# Designing a minibinder against weevil glutathione S-transferase 1-like

The target is glutathione S-transferase 1-like from Curculionoidea, possibly a single domain of it.

Target sequence: MAPKLYGIAVSPPVRSVLICAEALKLPLEFVTVNILAGDQLKEDFLKKNPLHTVPVLEDDDGTIIIDSHAILIYLVSKYKKNDPLYPLDNLKQKIRIDERLFFEGGTLSHRLGNVQSPLFKGIKPTESTLGLLKEGLGFLEAFLVNNKTKYIAGNNVTIADFSIVTTVTCIDNYVPYSQFPQLKAYIERPQKLPWYKVNEEGNVQLAGFIKSKLES

Starting binder, 93 residues: SFADRALEKAERAVRGGPRDRKAVIRALFEAYSVVSIERGEPLSKPLFRAALSALRGADPEHQELLLKVLLLDARRNPEAREEVLEEVERRAR

The predicted pose of the binder on its target:
Amino acid sequence: MAPKLYGIAVSPPVRSVLICAEALKLPLEFVTVNILAGDQLKEDFLKKNPLHTVPVLEDDDGTIIIDSHAILIYLVSKYKKNDPLYPLDNLKQKIRIDERLFFEGGTLSHRLGNVQSPLFKGIKPTESTLGLLKEGLGFLEAFLVNNKTKYIAGNNVTIADFSIVTTVTCIDNYVPYSQFPQLKAYIERPQKLPWYKVNEEGNVQLAGFIKSKLES
Amino acid sequence: SFADRALEKAERAVRGGPRDRKAVIRALFEAYSVVSIERGEPLSKPLFRAALSALRGADPEHQELLLKVLLLDARRNPEAREEVLEEVERRAR
């Protein structure tokens, strides 16, 4: 029995988990929760996740996990022990990955949410909120310049890349990452990998919504 | 539904002609996103052709997104696939 993933591929954190499953060659049963229609607010979904957020993972033993970073850690740790995506036996590499995941949630996704949530309610971004989002991309540029790594947490792909790539390609709709040379080179590198195709359609679907709202 | 409203809006914009090109392009973006998300369906033939036609007159930023939309939409609409691939090749020159 395959684990169930509740979500919608338009959502960057949902795509990060779908990418992880693709990279692990792990079949997931995808259960659509249409957040455009408010399905995440229905009683049957709220019983699984009172935060009314996607993604939600329901493992085959009934375990519920409600944070995309926690889901990424869980999937690699359970289904492919000691994999470079999240190496349990390498404390310094593991903590660097954790550090990048906390950065993605606490800085990138937080600042993106401050732009995107008001936009979907008809309030356009300000110079101030866009400036903070741009600063977040600048931090990624600094990490890449200072650490001189191929990927965000080292020279191998990790679950931190799944999280950051999906979020940065969404941020691009507001603040182009192309203005940051090392970040641009970094984002383009995973695009050549087989699992990146999972990010493509959802990213374009979300871009369509964003563009429509920005220009209305 | 969201999809029905988005489709009606896009169809009205296309029928109103190219006078407000940005409004047409905006409506096509929304229609693609909602229809593919809610229904997993391609754009209707009139809307697909409107999107392809709008590509020529769009700003570079809109051209890039329109082309991505057309490429992805064509995965669900084999009849349109050849037209999109010809346009991709033309722009690569």

The site centres on a helical stretch of the target from Glu200 to Glu215, joined by Ile8, Val10 and Leu36. The binder meets it mainly with helices 2 and 4. Nothing here is measured in a laboratory: structures and outcomes alike are computed.

Each trial modifies the best design so far, called the template, and is compared with it. Substituted residues always belong to the binder, and the residues they contact belong to the target.

## Trial 1: Leu65 to Asp, Lys68 to Trp

Could this pair give the binder a tighter predicted hold?

Result: No, a far looser one. In the template's helix 4, Leu65 rests against Ala207 and Lys211, and Lys68 against Val204. The variant cannot be placed reliably. Charge at a nonpolar contact or crowding by tryptophan could be responsible.

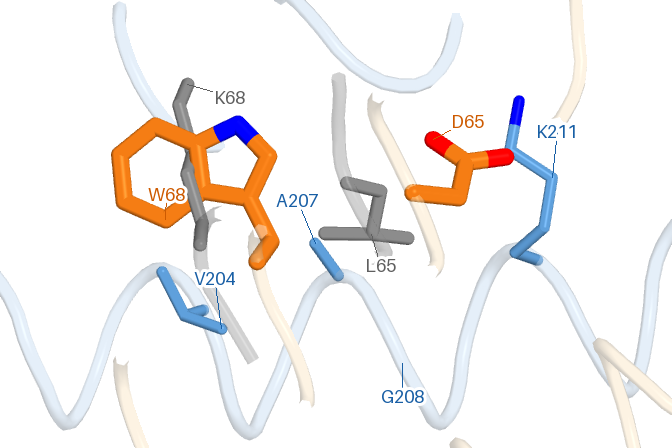
Leu65 to Asp and Lys68 to Trp, overlaid on the template's pose near Val204, Ala207 and Lys211, with old side chains gray, new ones orange and target residues blue. Dashes in these pictures mark polar contacts in a single prediction; the text follows the consensus of the predictions, so the two can differ.

## Trial 2: Glu61 to Phe, Arg76 to Asp

Do these substitutions tighten or loosen the modelled complex?

Result: They loosen it greatly. Both remove helix 4 salt bridges, Glu61 with Lys211 and Arg76 with Glu201, and no dependable pose emerges. Asp76 may also repel Glu201, though the two effects cannot be separated.

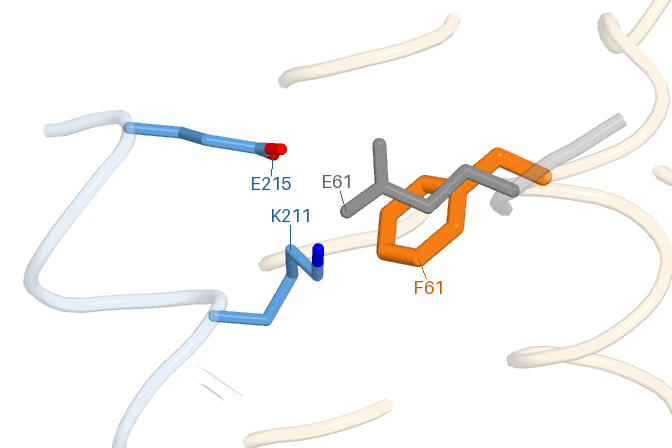
Glu61 to Phe, overlaid on the template's pose beside target Lys211 and Glu215.

## Trial 3: His62 to Ser, Leu65 to Glu

What would you anticipate for predicted binding?

Result: A steep decline, with the binder's position left uncertain. His62 hydrogen-bonds to Glu215, which serine may be too short to reach. Leu65 again gives way to an acid, probably a poor partner for the methyl group of Ala207.

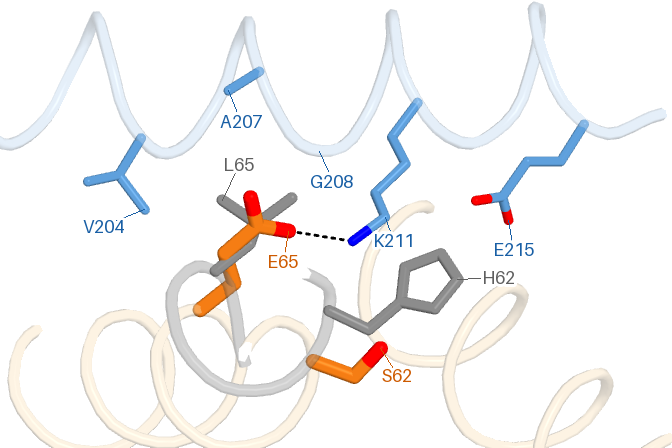
His62 to Ser and Leu65 to Glu near target Ala207, Lys211 and Glu215.

## Trial 4: Glu30 to Lys

Is this charge reversal tolerated without loss of predicted affinity?

Result: No, predicted affinity falls. Both side chains, on helix 2, only graze Ser212, so the contacts do not explain the loss.

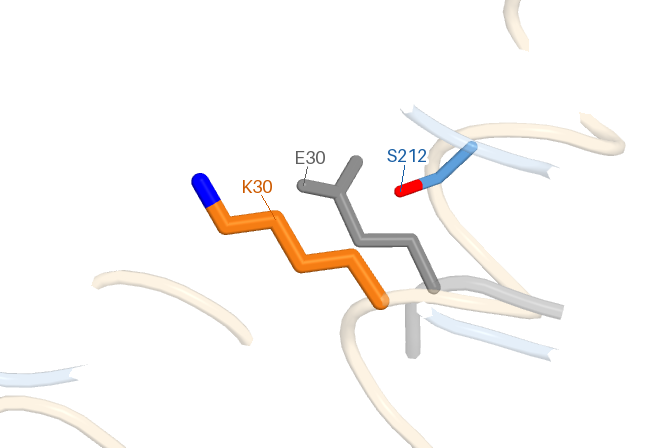
Glu30 to Lys beside target Ser212.

## Trial 5: Phe29 to Val, Ile37 to Trp

Could these helix 2 substitutions strengthen the modelled hold?

Result: No, it weakens sharply, and no trustworthy arrangement is found. Phe29 lies over Gly208 and Lys211, while Ile37 nestles among Ile8, Val10, Leu36 and Gln205. Valine may leave a gap above the glycine, and tryptophan may overfill the other space.

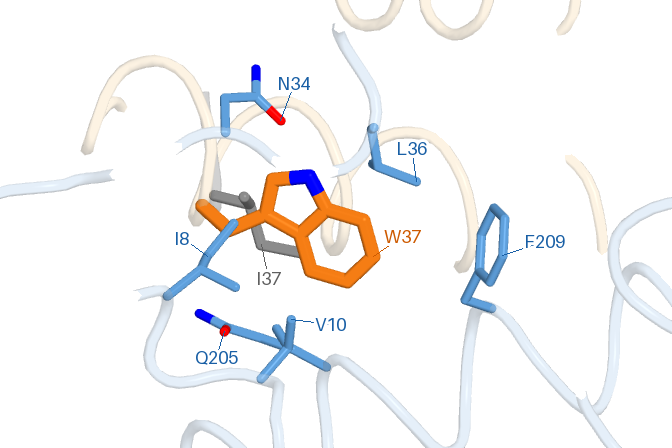
Ile37 to Trp among target Ile8, Val10, Leu36 and Gln205.

## Trial 6: Glu61 to Leu

Does this substitution tighten or loosen the computed complex?

Result: It loosens it severely. The salt bridge to Lys211 becomes impossible, and the binder has no reliable placement. Together with Trial 2, this suggests that a large hydrophobic side chain is unwelcome here, without showing that the bridge itself is essential.

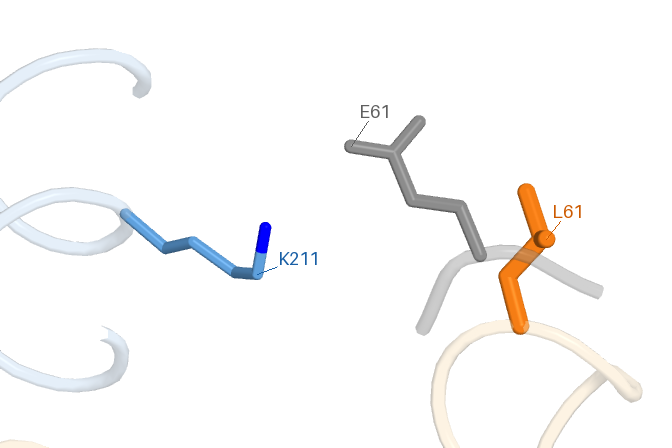
Glu61 to Leu beside target Lys211.

## Trial 7: Val34 to Thr, Ile37 to Asp

How would you expect modelled binding to respond?

Result: It drops heavily, leaving the pose unresolved. Val34 touches Phe209, and Ile37 occupies a mostly hydrophobic patch. Both replacements add polarity, and stripping water from aspartate's charge is plausibly the larger cost.

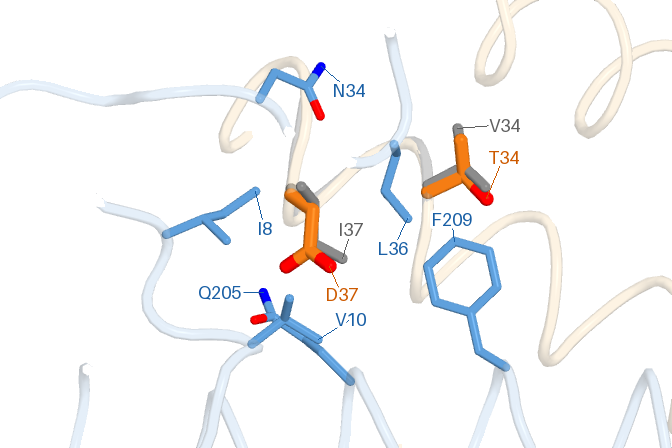
Val34 to Thr and Ile37 to Asp, overlaid on the template's pose near target Ile8, Val10, Leu36 and Phe209.

## Trial 8: Phe2 to Leu, Glu61 to Thr

Can the binder take this pair without losing predicted affinity?

Result: Yes, and predicted affinity even improves. On helix 1, Phe2 contacts Leu36, whereas Leu2 reaches Ala37 too, perhaps fitting more snugly. Thr61 makes no lasting target contact, so the Lys211 salt bridge is dispensable here, and a small polar residue seems acceptable. Neither substitution can be credited alone, and both enter the template.

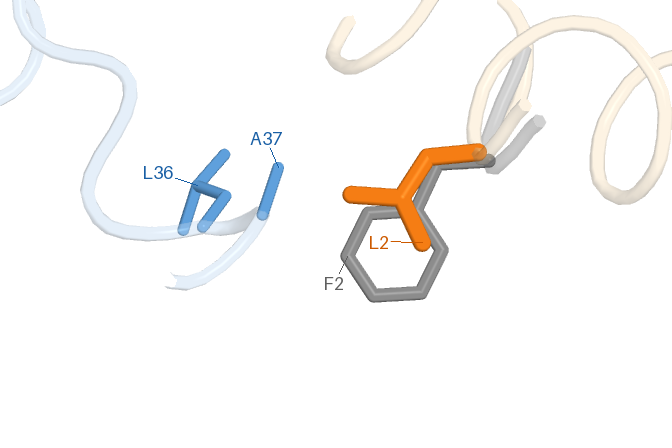
Phe2 to Leu beside target Leu36 and Ala37.

## Trial 9: Glu30 to Leu, Val34 to Met

Might this pair tighten the predicted grip?

Result: Yes, the predicted grip is tighter. Glu30 only skims the target, but Leu30 settles against Phe209 and Ser212. Val34 has no steady partner in the current template, while the longer Met34 reaches Phe209. Covering that aromatic ring with nonpolar groups probably outweighs a hydrogen bond lost between binder Glu38 and target Asn34. Both substitutions are kept.

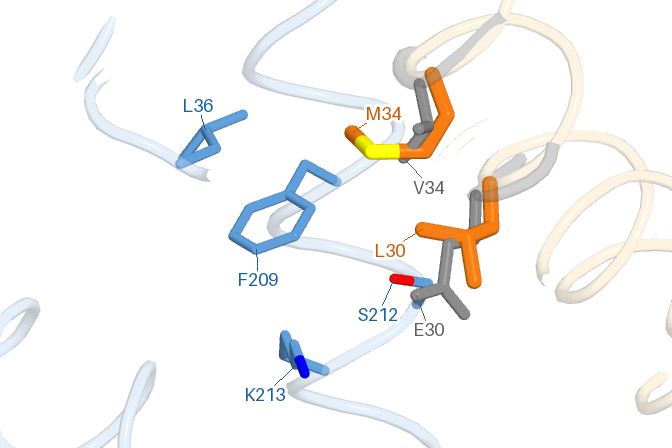
Glu30 to Leu and Val34 to Met around target Phe209 and Ser212.

## Trial 10: Tyr32 to Phe, Arg76 to Glu

Is the modelled complex tighter or looser with these substitutions?

Result: It is looser. Phe32 retains tyrosine's contact with Gln205 and adds Val204, but Glu76 loses the salt bridge to Glu201. Binder Arg75 switches from Glu200 to Glu201, and binder Ser36 replaces Ser33 in packing against Gln205. An acid facing this acidic patch is the likelier culprit, though it is not tested alone.

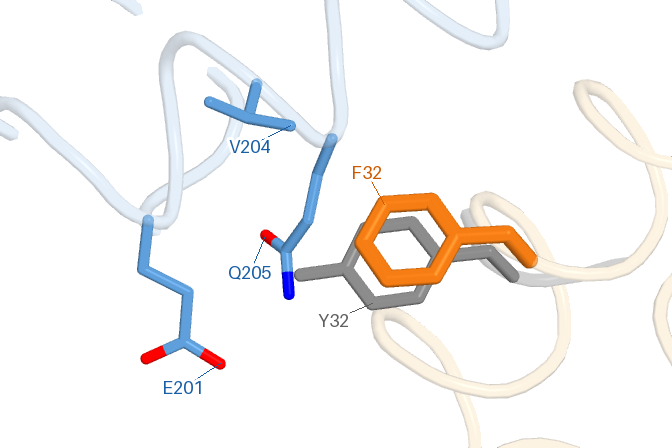
Tyr32 to Phe near target Glu201, Val204 and Gln205.

## Trial 11: Val69 to Ile

What would you anticipate for computed binding?

Result: An improvement. Either side chain, on helix 4, merely brushes Val204, but binder Ser33 now packs against Phe209. The extra carbon may act indirectly, adjusting how the binder's helices sit together. Ile69 joins the template.

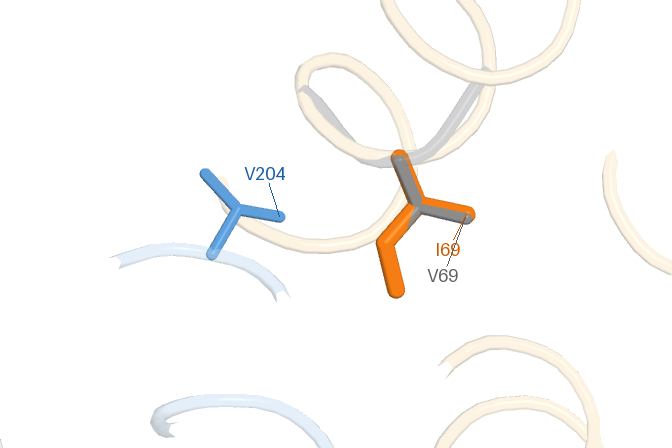
Val69 to Ile beside target Val204.

## Trial 12: Ile69 to Leu

Does predicted affinity survive this swap of isomers?

Result: No, it falls steeply. Leucine grazes Val204 just as isoleucine does, so target contacts offer no explanation. Valine and isoleucine both branch next to the backbone, a shape that may suit the binder's internal packing.

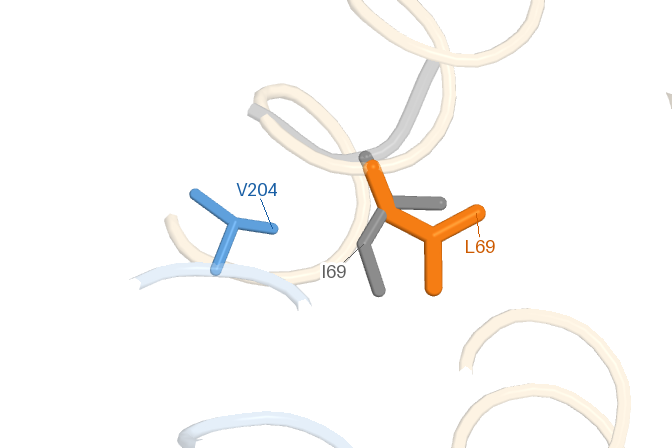
Ile69 to Leu beside target Val204.

## Trial 13: Phe29 to Leu, Ser33 to Asn

Could this pair give a firmer computed hold?

Result: No, a much weaker one, without a credible pose. The template's Ser33 hydrogen-bonds to the backbone of Gln205 and Phe209, a close approach that asparagine may be too large for. Leucine also lacks the flat ring that covers Gly208. Either change could be responsible.

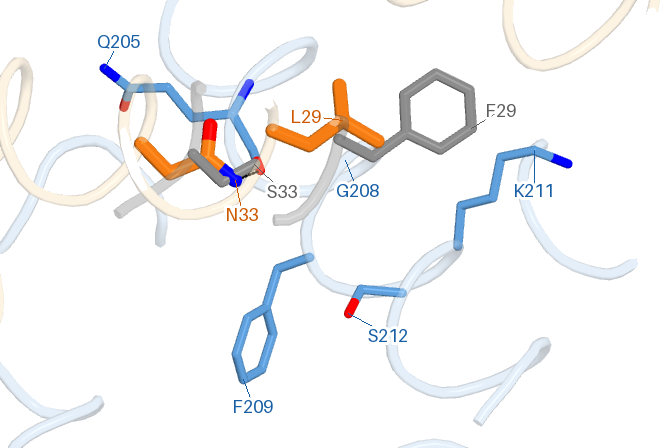
Phe29 to Leu and Ser33 to Asn near target Gln205, Gly208, Phe209 and Lys211.

## Trial 14: Ala23 to Lys

Does this substitution tighten or loosen the modelled complex?

Result: Neither; it is about the same. This helix 2 position has no persistent target contact with either side chain, which probably explains the indifference. The template keeps alanine.

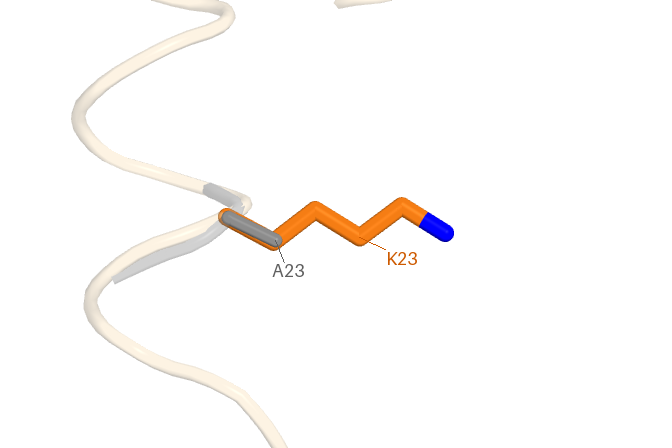
Ala23 to Lys, with no target residue close enough to draw.

## Trial 15: Arg26 to Asn, Leu65 to Ile

What effect on predicted binding would you expect?

Result: A decline. On helix 2, Arg26 hydrogen-bonds to the Glu215 backbone and lies along Glu215 and Ser216. Asn26 still bonds to Glu215 and reaches Ser212, but loses Ser216. Ile65 keeps Lys211 but loses Ala207. Binder Lys22 gains contact with Glu215, while binder Leu30 leaves Ser212. Shorter reach at 26 or altered branching at 65 may be to blame.

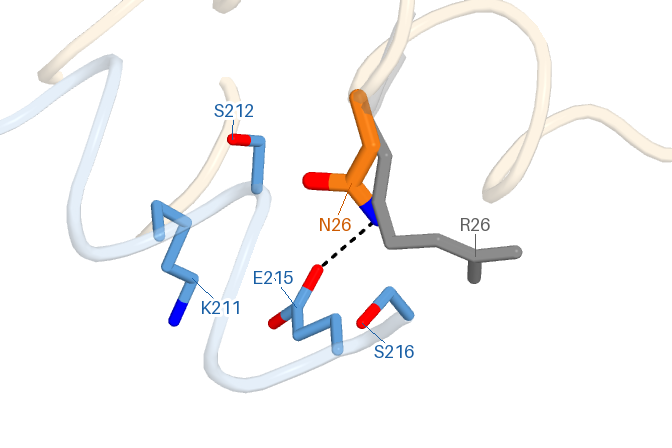
Arg26 to Asn near target Ser212, Glu215 and Ser216.

## Trial 16: Ile69 to Lys

Is lysine tolerated without loss of computed affinity?

Result: No, the computed loss is large. Ile69 hardly meets Val204, yet the variant cannot be positioned with confidence. A long, charged side chain may disturb packing that seems to prefer valine or isoleucine.

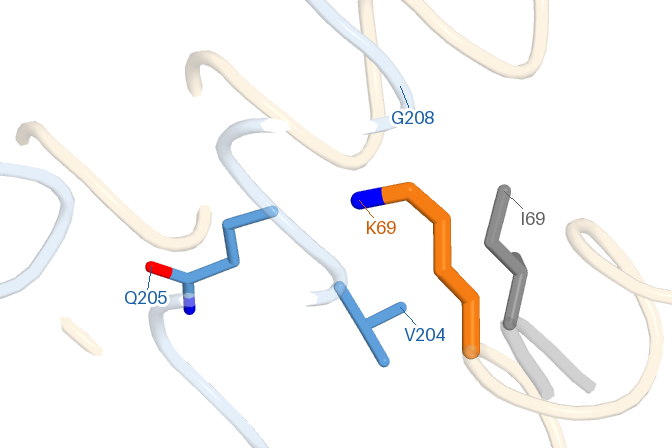
Ile69 to Lys near target Val204, Gln205 and Gly208.

## What this target wants

The best design comes from Trial 11 and carries Phe2 to Leu, Glu30 to Leu, Val34 to Met, Glu61 to Thr and Val69 to Ile. It is predicted to bind far better than the starting binder, with a confidently modelled interface.

Final binder: SLADRALEKAERAVRGGPRDRKAVIRALFLAYSMVSIERGEPLSKPLFRAALSALRGADPTHQELLLKILLLDARRNPEAREEVLEEVERRAR

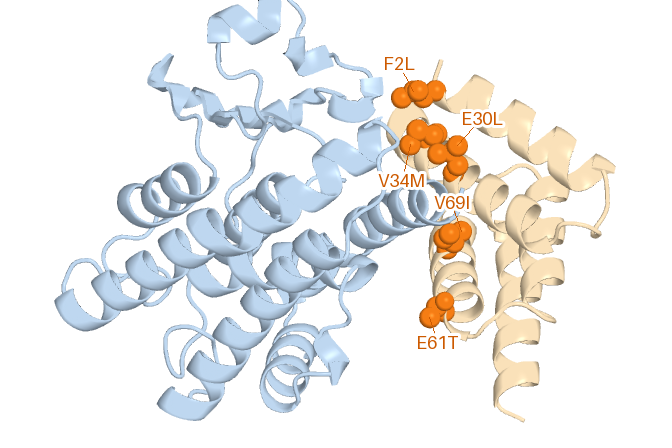
The final complex, with the target pale blue, the binder pale orange and side chains that differ from the start as orange spheres.

The predictions favor a well-fitted nonpolar centre. On the binder, that means Phe29 over target Gly208, Leu30 and Met34 against Phe209, Ile37 beside Ile8 and Val10, Leu65 on Ala207, and Leu2 on Leu36 and Ala37. Behind these, position 69 does best with isoleucine.

They also favor small hydrogen-bonding side chains, binder Ser33 and Ser36, at target Gln205. At the edges, binder Arg75 and Arg76 pair with Glu200 and Glu201, while binder Arg26 and His62 engage Glu215. Position 61 accepts threonine without a salt bridge.

The predictions argue most directly against lysine at binder position 30, leucine at 61, and leucine or lysine at 69, each tested alone. Paired substitutions add more tentative warnings against acids at 37, 65 or 76, extra bulk at 33, 37 or 68, and smaller side chains at 26, 29 or 62.